# Reading the interface between a minibinder and FAM136A

The starting design is a 78-residue, three-helix minibinder modelled against the protein FAM136A from seed plants. Every structure and every effect on binding described here comes from computation, not experiment.

Target sequence: MSFPGEERIVSDRLQRKLNDVNLEVQKQLSGVQDHVNFTLQQAYFKCAHECFDRRRRQEDINDCVEHCSVPVMQANGLVQDEMAKFQERLNRSLMVCQDKLETAKLQPQLGTAMNQLESCVDHAIQDNIRMLPHIVDRLKKALAMPRDEAKL

Starting binder: GLSEEKKEKLKEFFAEQYEKLEELLEENPDSPENQAELVKIIDELIAAWRENLGDDVPESILEQRRRWKAMRGESDDD

Predicted starting complex, target first:
Amino acid sequence: MSFPGEERIVSDRLQRKLNDVNLEVQKQLSGVQDHVNFTLQQAYFKCAHECFDRRRRQEDINDCVEHCSVPVMQANGLVQDEMAKFQERLNRSLMVCQDKLETAKLQPQLGTAMNQLESCVDHAIQDNIRMLPHIVDRLKKALAMPRDEAKL
Amino acid sequence: GLSEEKKEKLKEFFAEQYEKLEELLEENPDSPENQAELVKIIDELIAAWRENLGDDVPESILEQRRRWKAMRGESDDD
């Protein structure tokens, strides 16, 4: 711990910036999440309702309900996979910033090192946020959702 | 196996729960109140399954409960 007051102030600001990334992801993914959570979920319950046909055996009812869930569970998996890739890319970008901080700490002006860290993190966040519209578009295509063409 | 009476009651129950979920989807699906109601409906489905079909609740229903609770920031307290 080299400069606890300065490092704590910058660390608090960086935590807020990372929380803001999460909010931006939630904002941009809201249409995809609504489709999965409500449209595909509705289809699941309609399908599951039909599984209770009187001709179906009890063990077949369980399998029927599980089969009905496949589209919504696959859609959830696609969203989770894209978010895992996004988080991994962001984490790699932040690790580059950490490496730059360690190199900068070999210099006498440590305050400059923390400012350089914050600037590096800002650029990493902006670069990764720029990918979100492309990720959202890829998810909409994979889920066969109507595309929102209101903005390019 | 399930008796014919139990099968008809479960079918009516799922149809009723489906209507409730459809109404939630039409109103305000992003509200914390509606998300809490979705979890409540899923809990009712789990309870009805255990009461009428034994302990073999489909894993997909249990996963939906976990997913919706996580969306609300709540821990799963199975």
């Amino acid at each position: 711990m080299s400069f606890p007051g300065e490092e704590r102030i910058v660390s608090d600001r960086l935590q807020r910036k990372l929380n803001d990334v999460n909010l931006e992801v939630q904002k941009q993914l809201s249409g995809v999440q609504d489709h999965v959570n409500f449209t595909l979920q509705q289809a699941y319950f309609k399908c599951a309702h039909e599984c209770f046909d009187r001709r179906r055996r009890q063990e077949d009812i369980n399998d029927c309900v599980e089969h009905c869930s496949v589209p919504v569970m696959q859609a959830n998996g696609l969203v989770q996979d894209e978010m895992a890739k996004f988080q991994e890319r962001l984490n790699r970008s932040l690790m580059v910033c950490q490496d730059k901080l360690e190199t900068a700490k070999l210099q006498p002006q440590l305050g400059t090192a923390m400012n350089q860290l914050e600037s590096c993190v800002d650029h990493a966040i902006q670069d990764n946020i720029r990918m979100l519209p492309h990720i959202v578009d890829r998810l909409k295509k994979a889920l066969a959702m109507p595309r929102d063409e209101a903005k390019l | 196996g399930l008796s014919e009476e139990k099968k008809e009651k479960l079918k009516e129950f799922f149809a009723e729960q489906y209507e409730k979920l459809e109404e939630l989807l039409e109103e305000n699906p992003d509200s914390p109140e509606n998300q809490a109601e979705l979890v409540k409906i899923i809990d009712e489905l789990i309870a009805a399954w255990r009461e009428n079909l034994g302990d073999d609740v489909p894993e997909s229903i249990l996963e939906q409960r976990r997913r919706w609770k996580a969306m609300r920031g709540e821990s799963d307290d199975d």

Binder helix 1 lies along the target's Phe38, Gln42, Phe45, His49 and Phe52, with its start beside a target loop containing Arg54. Helix 2 sets Trp49 against target Phe52, Ile61, Asn62 and Val65. The following loop and helix 3 run past target Glu66 and Met73 to Asn76 and Asn37.

Each candidate mutates the binder and is compared with the baseline, the best design so far.

## 1. Trp49Met + Arg67His

Trp49Met + Arg67His appears, in the model, to impair binding severely. The candidate cannot be placed reliably, so only the old contacts guide us. Methionine is narrower than the ring that covers target Phe52, Ile61 and Val65, and histidine may fall short of the hydrogen bonds Arg67 makes to target Asn37 and Asn76. Either could be responsible.

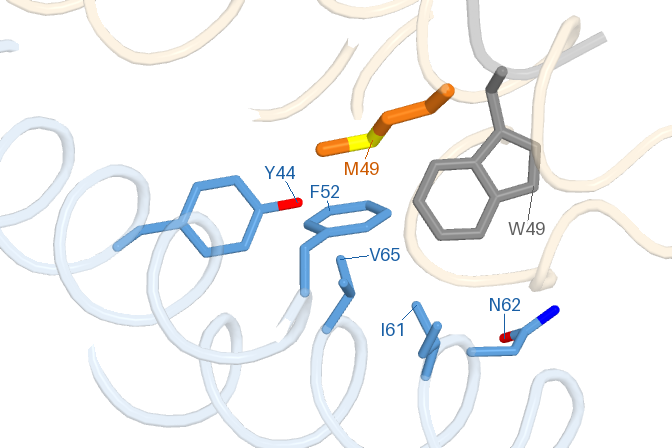
Trp49Met overlaid on the baseline pose near target Phe52, Ile61 and Val65, with the old side chain gray, the new one orange and target residues blue. Each close-up shows one of several predicted models, with close polar atoms joined by dashes; a bond that most other predictions lack is treated as absent in the text.

## 2. Gln64Lys

Gln64Lys is predicted to be strongly affinity-reducing, and its binding geometry is uncertain. Gln64 only grazes target Gln41, Val72 and Met73, so lost contacts hardly explain this. A long, positively charged side chain may be difficult to accommodate there.

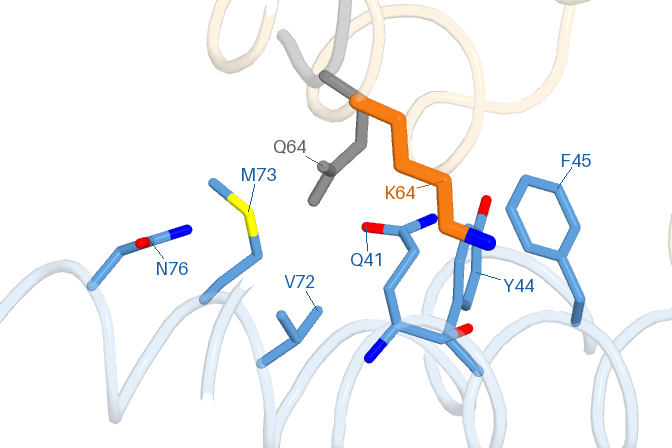
Gln64Lys overlaid on the baseline pose near target Gln41, Val72 and Met73.

## 3. Arg67Phe

Per the model, Arg67Phe probably leaves affinity about the same. Phenylalanine gives up the hydrogen bonds to target Asn37 and Asn76 and rests against Asn76 and Gln80. Those bonds seem replaceable, but the baseline keeps arginine.

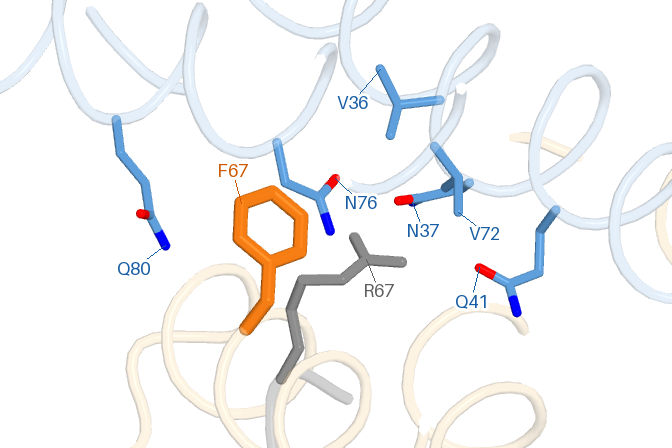
Arg67Phe with target Asn37, Asn76 and Gln80.

## 4. Glu22Asn + Gln64Asn

With Glu22Asn + Gln64Asn, predicted affinity is essentially neither gained nor lost. Position 22 only brushes target Gln42 in both forms. Asn64 hydrogen-bonds to target Gln41, while binder Leu45 loses contact with target Phe45. A neutral amide seems to fit at 64 where lysine does not. Neither mutation is kept.

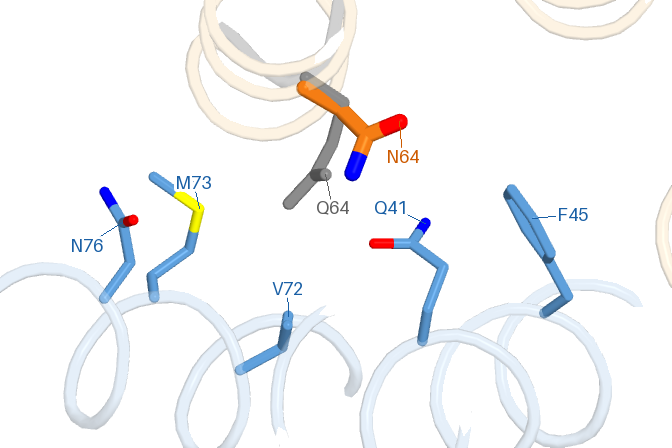
Gln64Asn with target Gln41, Val72 and Met73.

## 5. Pro29Ile + Trp49Ile

For the Pro29Ile + Trp49Ile variant, computed affinity declines sharply, and no dependable pose emerges. Pro29 normally touches target Phe38 and probably shapes its loop. Branched isoleucine also cannot reproduce the flat face of Trp49. Suspicion of position 49 grows, though the pairing prevents a verdict.

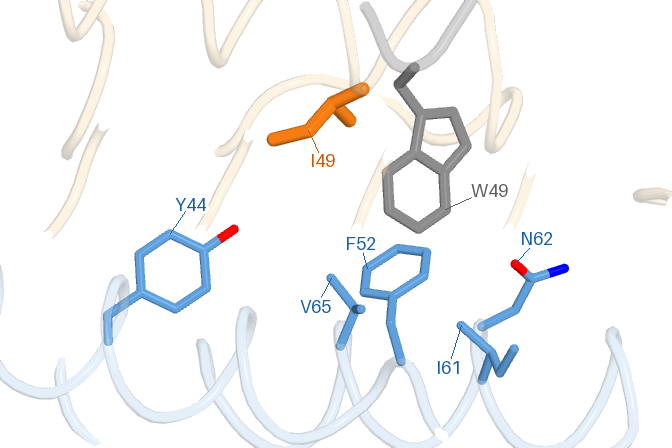
Trp49Ile with target Phe52, Ile61, Asn62 and Val65.

## 6. Ala15Pro

Ala15Pro leaves modelled affinity greatly diminished versus the baseline, with no trustworthy placement. Ala15 sits within helix 1, against target His49. Proline lacks the backbone NH that helical hydrogen bonding needs, so it probably distorts this whole binding surface.

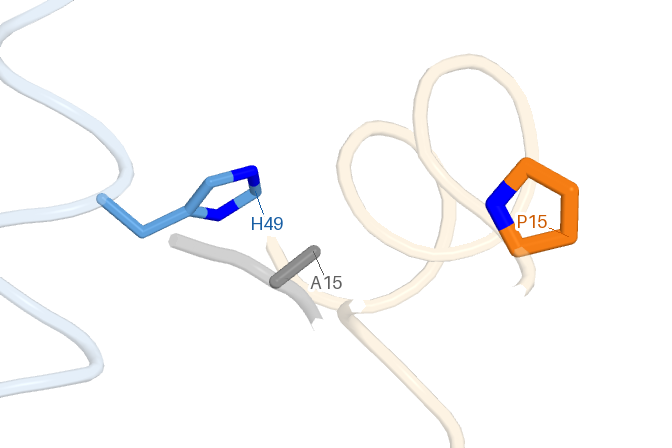
Ala15Pro overlaid on the baseline pose beside target His49.

## 7. Asp30Asn + Pro58Met

Asp30Asn + Pro58Met appears to weaken predicted binding greatly, leaving the pose unresolved. Neutralizing Asp30 should relieve repulsion from target Asp34, but any benefit is hidden. Pro58 lies against target Val65 and Glu66, and its rigidity may position the binder backbone that hydrogen-bonds to Glu66.

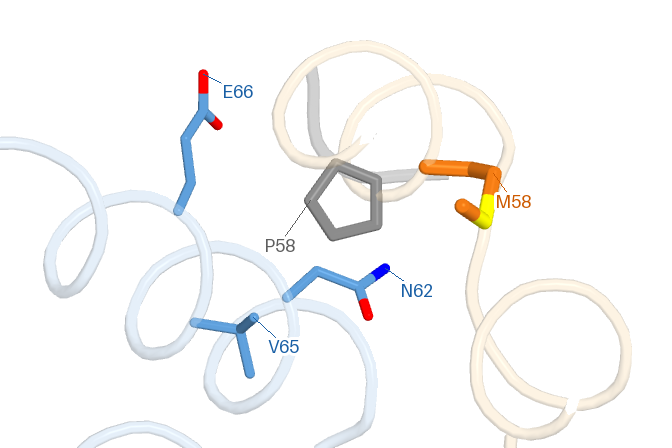
Pro58Met with target Asn62, Val65 and Glu66.

## 8. Gly1Phe + Pro58Ala

The computed verdict on Gly1Phe + Pro58Ala is strongly affinity-reducing. Again the model finds no convincing arrangement. Gly1 scarcely reaches target Gln58, so the lost proline is the likelier cause, although the added ring could interfere. The baseline is still the starting design.

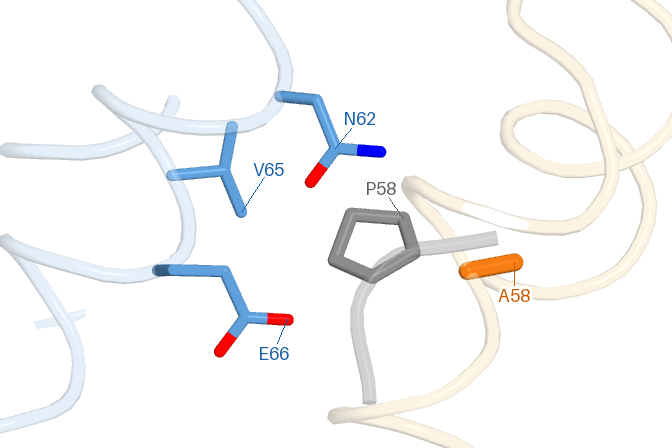
Pro58Ala overlaid on the baseline pose near target Val65 and Glu66.

## 9. Lys7Ile

Per the model, Lys7Ile probably boosts affinity. Lys7 touches target Arg54 and hydrogen-bonds to the backbone of target Arg56. Isoleucine gives up that bond, keeps Arg54 and adds target Phe52, while binder Phe14 gains target Phe45 and Ala48. A nonpolar group plausibly suits Phe52 and avoids putting positive charge beside arginines. This becomes the baseline.

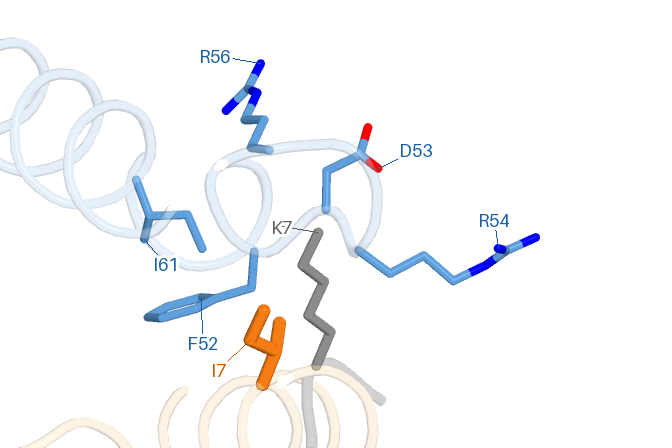
Lys7Ile with target Phe52, Arg54 and Arg56.

## 10. Ala15Leu + Trp68His

As a result of Ala15Leu + Trp68His, predicted affinity rises. Ala15 now barely reaches target His49, whereas helix-friendly leucine packs against it. Trp68 leans on target Gln41; the smaller, polar histidine hydrogen-bonds to that residue and contacts target Asn37. Either change could supply the gain, and both are carried forward.

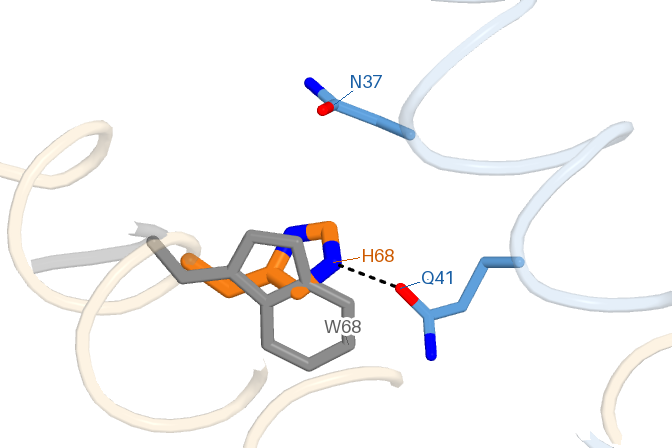
Trp68His with target Asn37 and Gln41.

## 11. Leu25Ser + Glu63Asp

For the Leu25Ser + Glu63Asp variant, modelled affinity holds roughly steady. Serine still touches target Phe38 and replaces leucine's packing on target Gln42 with a hydrogen bond. The shorter Asp63 loses target Met73. These effects may be small or may cancel, and the baseline stands.

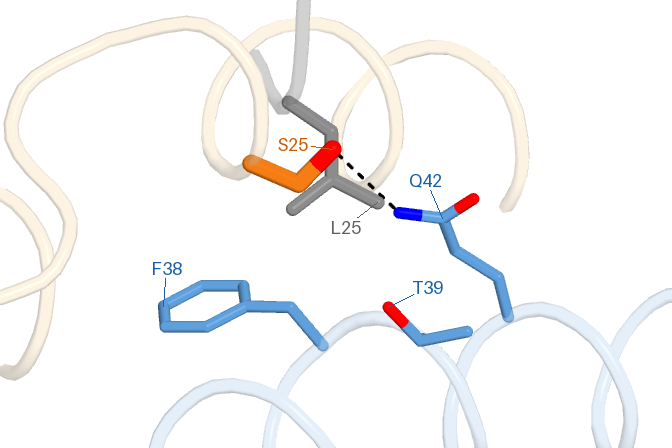
Leu25Ser with target Phe38, Thr39 and Gln42.

## 12. Ile61Leu

Ile61Leu shows computed affinity improved over the baseline and is adopted. Binder Ile61 packs against target Val65, whereas Leu61 makes a backbone-mediated hydrogen bond to target Tyr44, which binder Ser60 now also touches. Leucine's side chain cannot hydrogen-bond, so its shape presumably lets the start of helix 3 settle differently.

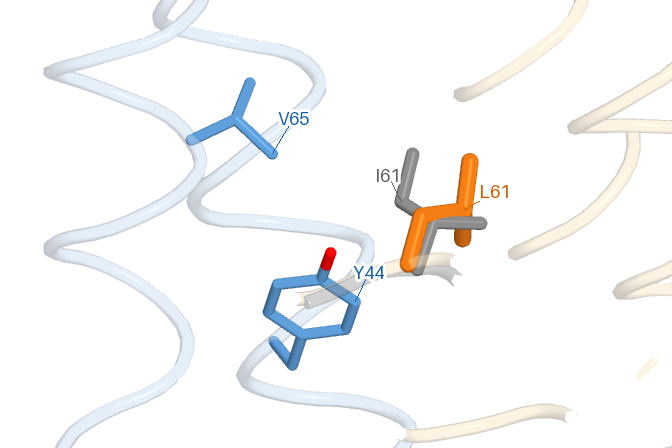
Ile61Leu with target Tyr44 and Val65.

## 13. Leu38Gln

Leu38Gln appears to impair binding in the model and is not kept. Binder Leu38 spans target Phe38, Gln41 and Phe45. Glutamine retains Phe38 and hydrogen-bonds to the backbone of target Asn37, but loses the other two. The new bond apparently cannot repay the loss of hydrophobic packing between the rings.

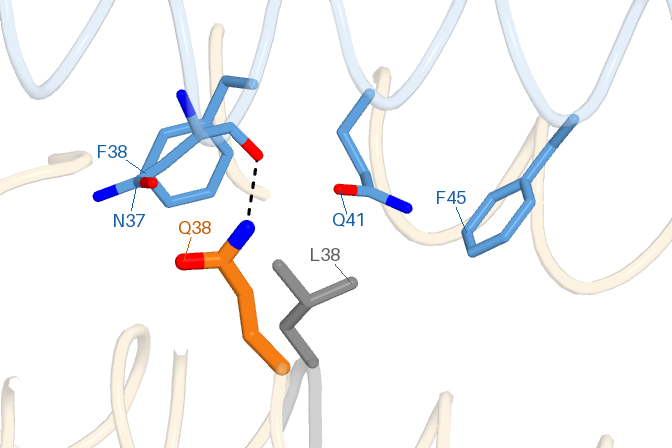
Leu38Gln with target Asn37, Phe38, Gln41 and Phe45.

## 14. Trp49Leu + Met71Leu

Trp49Leu + Met71Leu rates as strongly affinity-reducing in the prediction. Leu49 keeps target Phe52 but trades Asn62 and Val65 for Tyr44 and Phe45. Position 71 loses target Asn37 and only skims Gln33. Every non-aromatic replacement at 49 has fared badly, though always alongside another mutation.

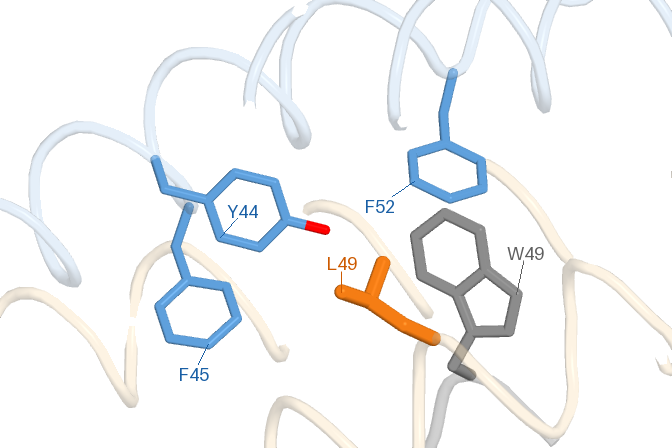
Trp49Leu with target Tyr44, Phe45 and Phe52, the old binder overlaid on the new pose.

## 15. Trp49Tyr + Glu59Lys

Per the model, Trp49Tyr + Glu59Lys probably has little effect on affinity. Tyrosine stays against target Phe52, loses Val65 and hydrogen-bonds to target Gln58 and Asn62. This supports the inference that position 49 needs a large aromatic ring. Lys59 preserves the backbone hydrogen bond to target Glu66, with no evident reward for its opposite charge. The baseline is unchanged.

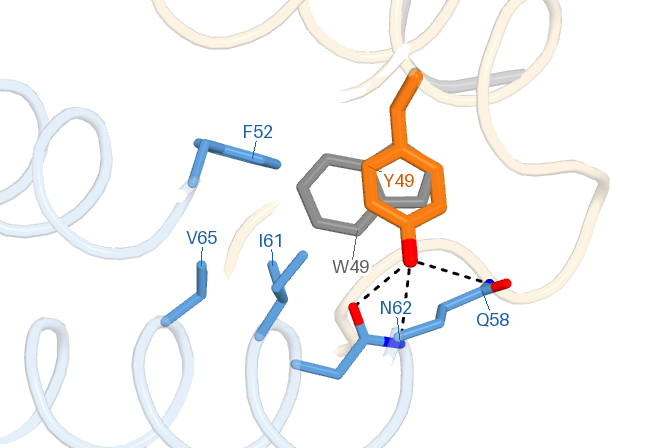
Trp49Tyr with target Phe52, Gln58, Asn62 and Val65.

## 16. Gln17Ala + Ile42Glu

With Gln17Ala + Ile42Glu, computed affinity increases. Gln17 has no stable target contact, whereas alanine packs against target Phe45. Position 42 leaves that ring and, as glutamate, hydrogen-bonds to target Gln41. Binder Glu4 also gains a salt bridge to target Arg54. The small methyl group may let Phe45 approach helix 1, but the two mutations cannot be credited separately. Both are kept.

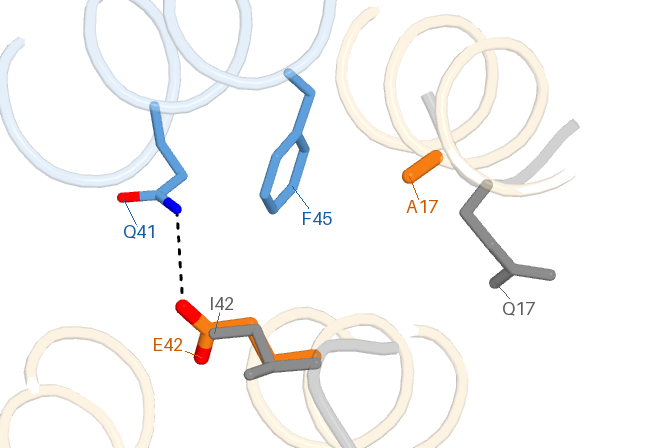
Gln17Ala and Ile42Glu with target Gln41 and Phe45.

## The resulting design

The best design overall carries Lys7Ile + Ala15Leu + Gln17Ala + Ile42Glu + Ile61Leu + Trp68His. It is predicted to bind far better than the start, with a confidently modelled interface.

Final binder: GLSEEKIEKLKEFFLEAYEKLEELLEENPDSPENQAELVKIEDELIAAWRENLGDDVPESLLEQRRRHKAMRGESDDD

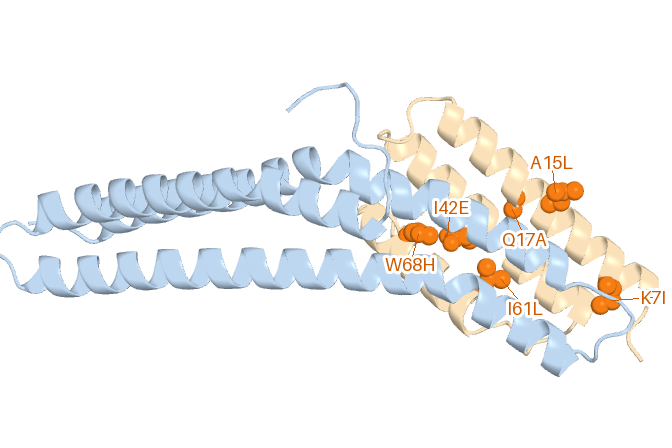
The final complex, with the target pale blue, the binder pale orange and side chains that differ from the start as orange spheres.

## What this target wants

The predictions favor nonpolar cover over the target's Phe38, Phe45, His49 and Phe52. Binder Ile7, Phe14, Leu15, Ala17, Leu21 and Leu38 help provide it, together with tryptophan, or possibly tyrosine, at 49. Single mutations directly support isoleucine at 7 and leucine at 38 and 61.

Around target Asn37 and Gln41, the models favor polar partners such as binder Glu42, Gln64 and His68, although Glu42 and His68 each arrive in a pair. Near target Val65 and Glu66, they favor keeping Pro58 and the neighboring backbone hydrogen bonds.

The predictions argue against proline at binder position 15, lysine at 64 and glutamine at 38. With less certainty, because only paired mutations test them, they also argue against replacing Pro58 or giving up the aromatic ring at 49.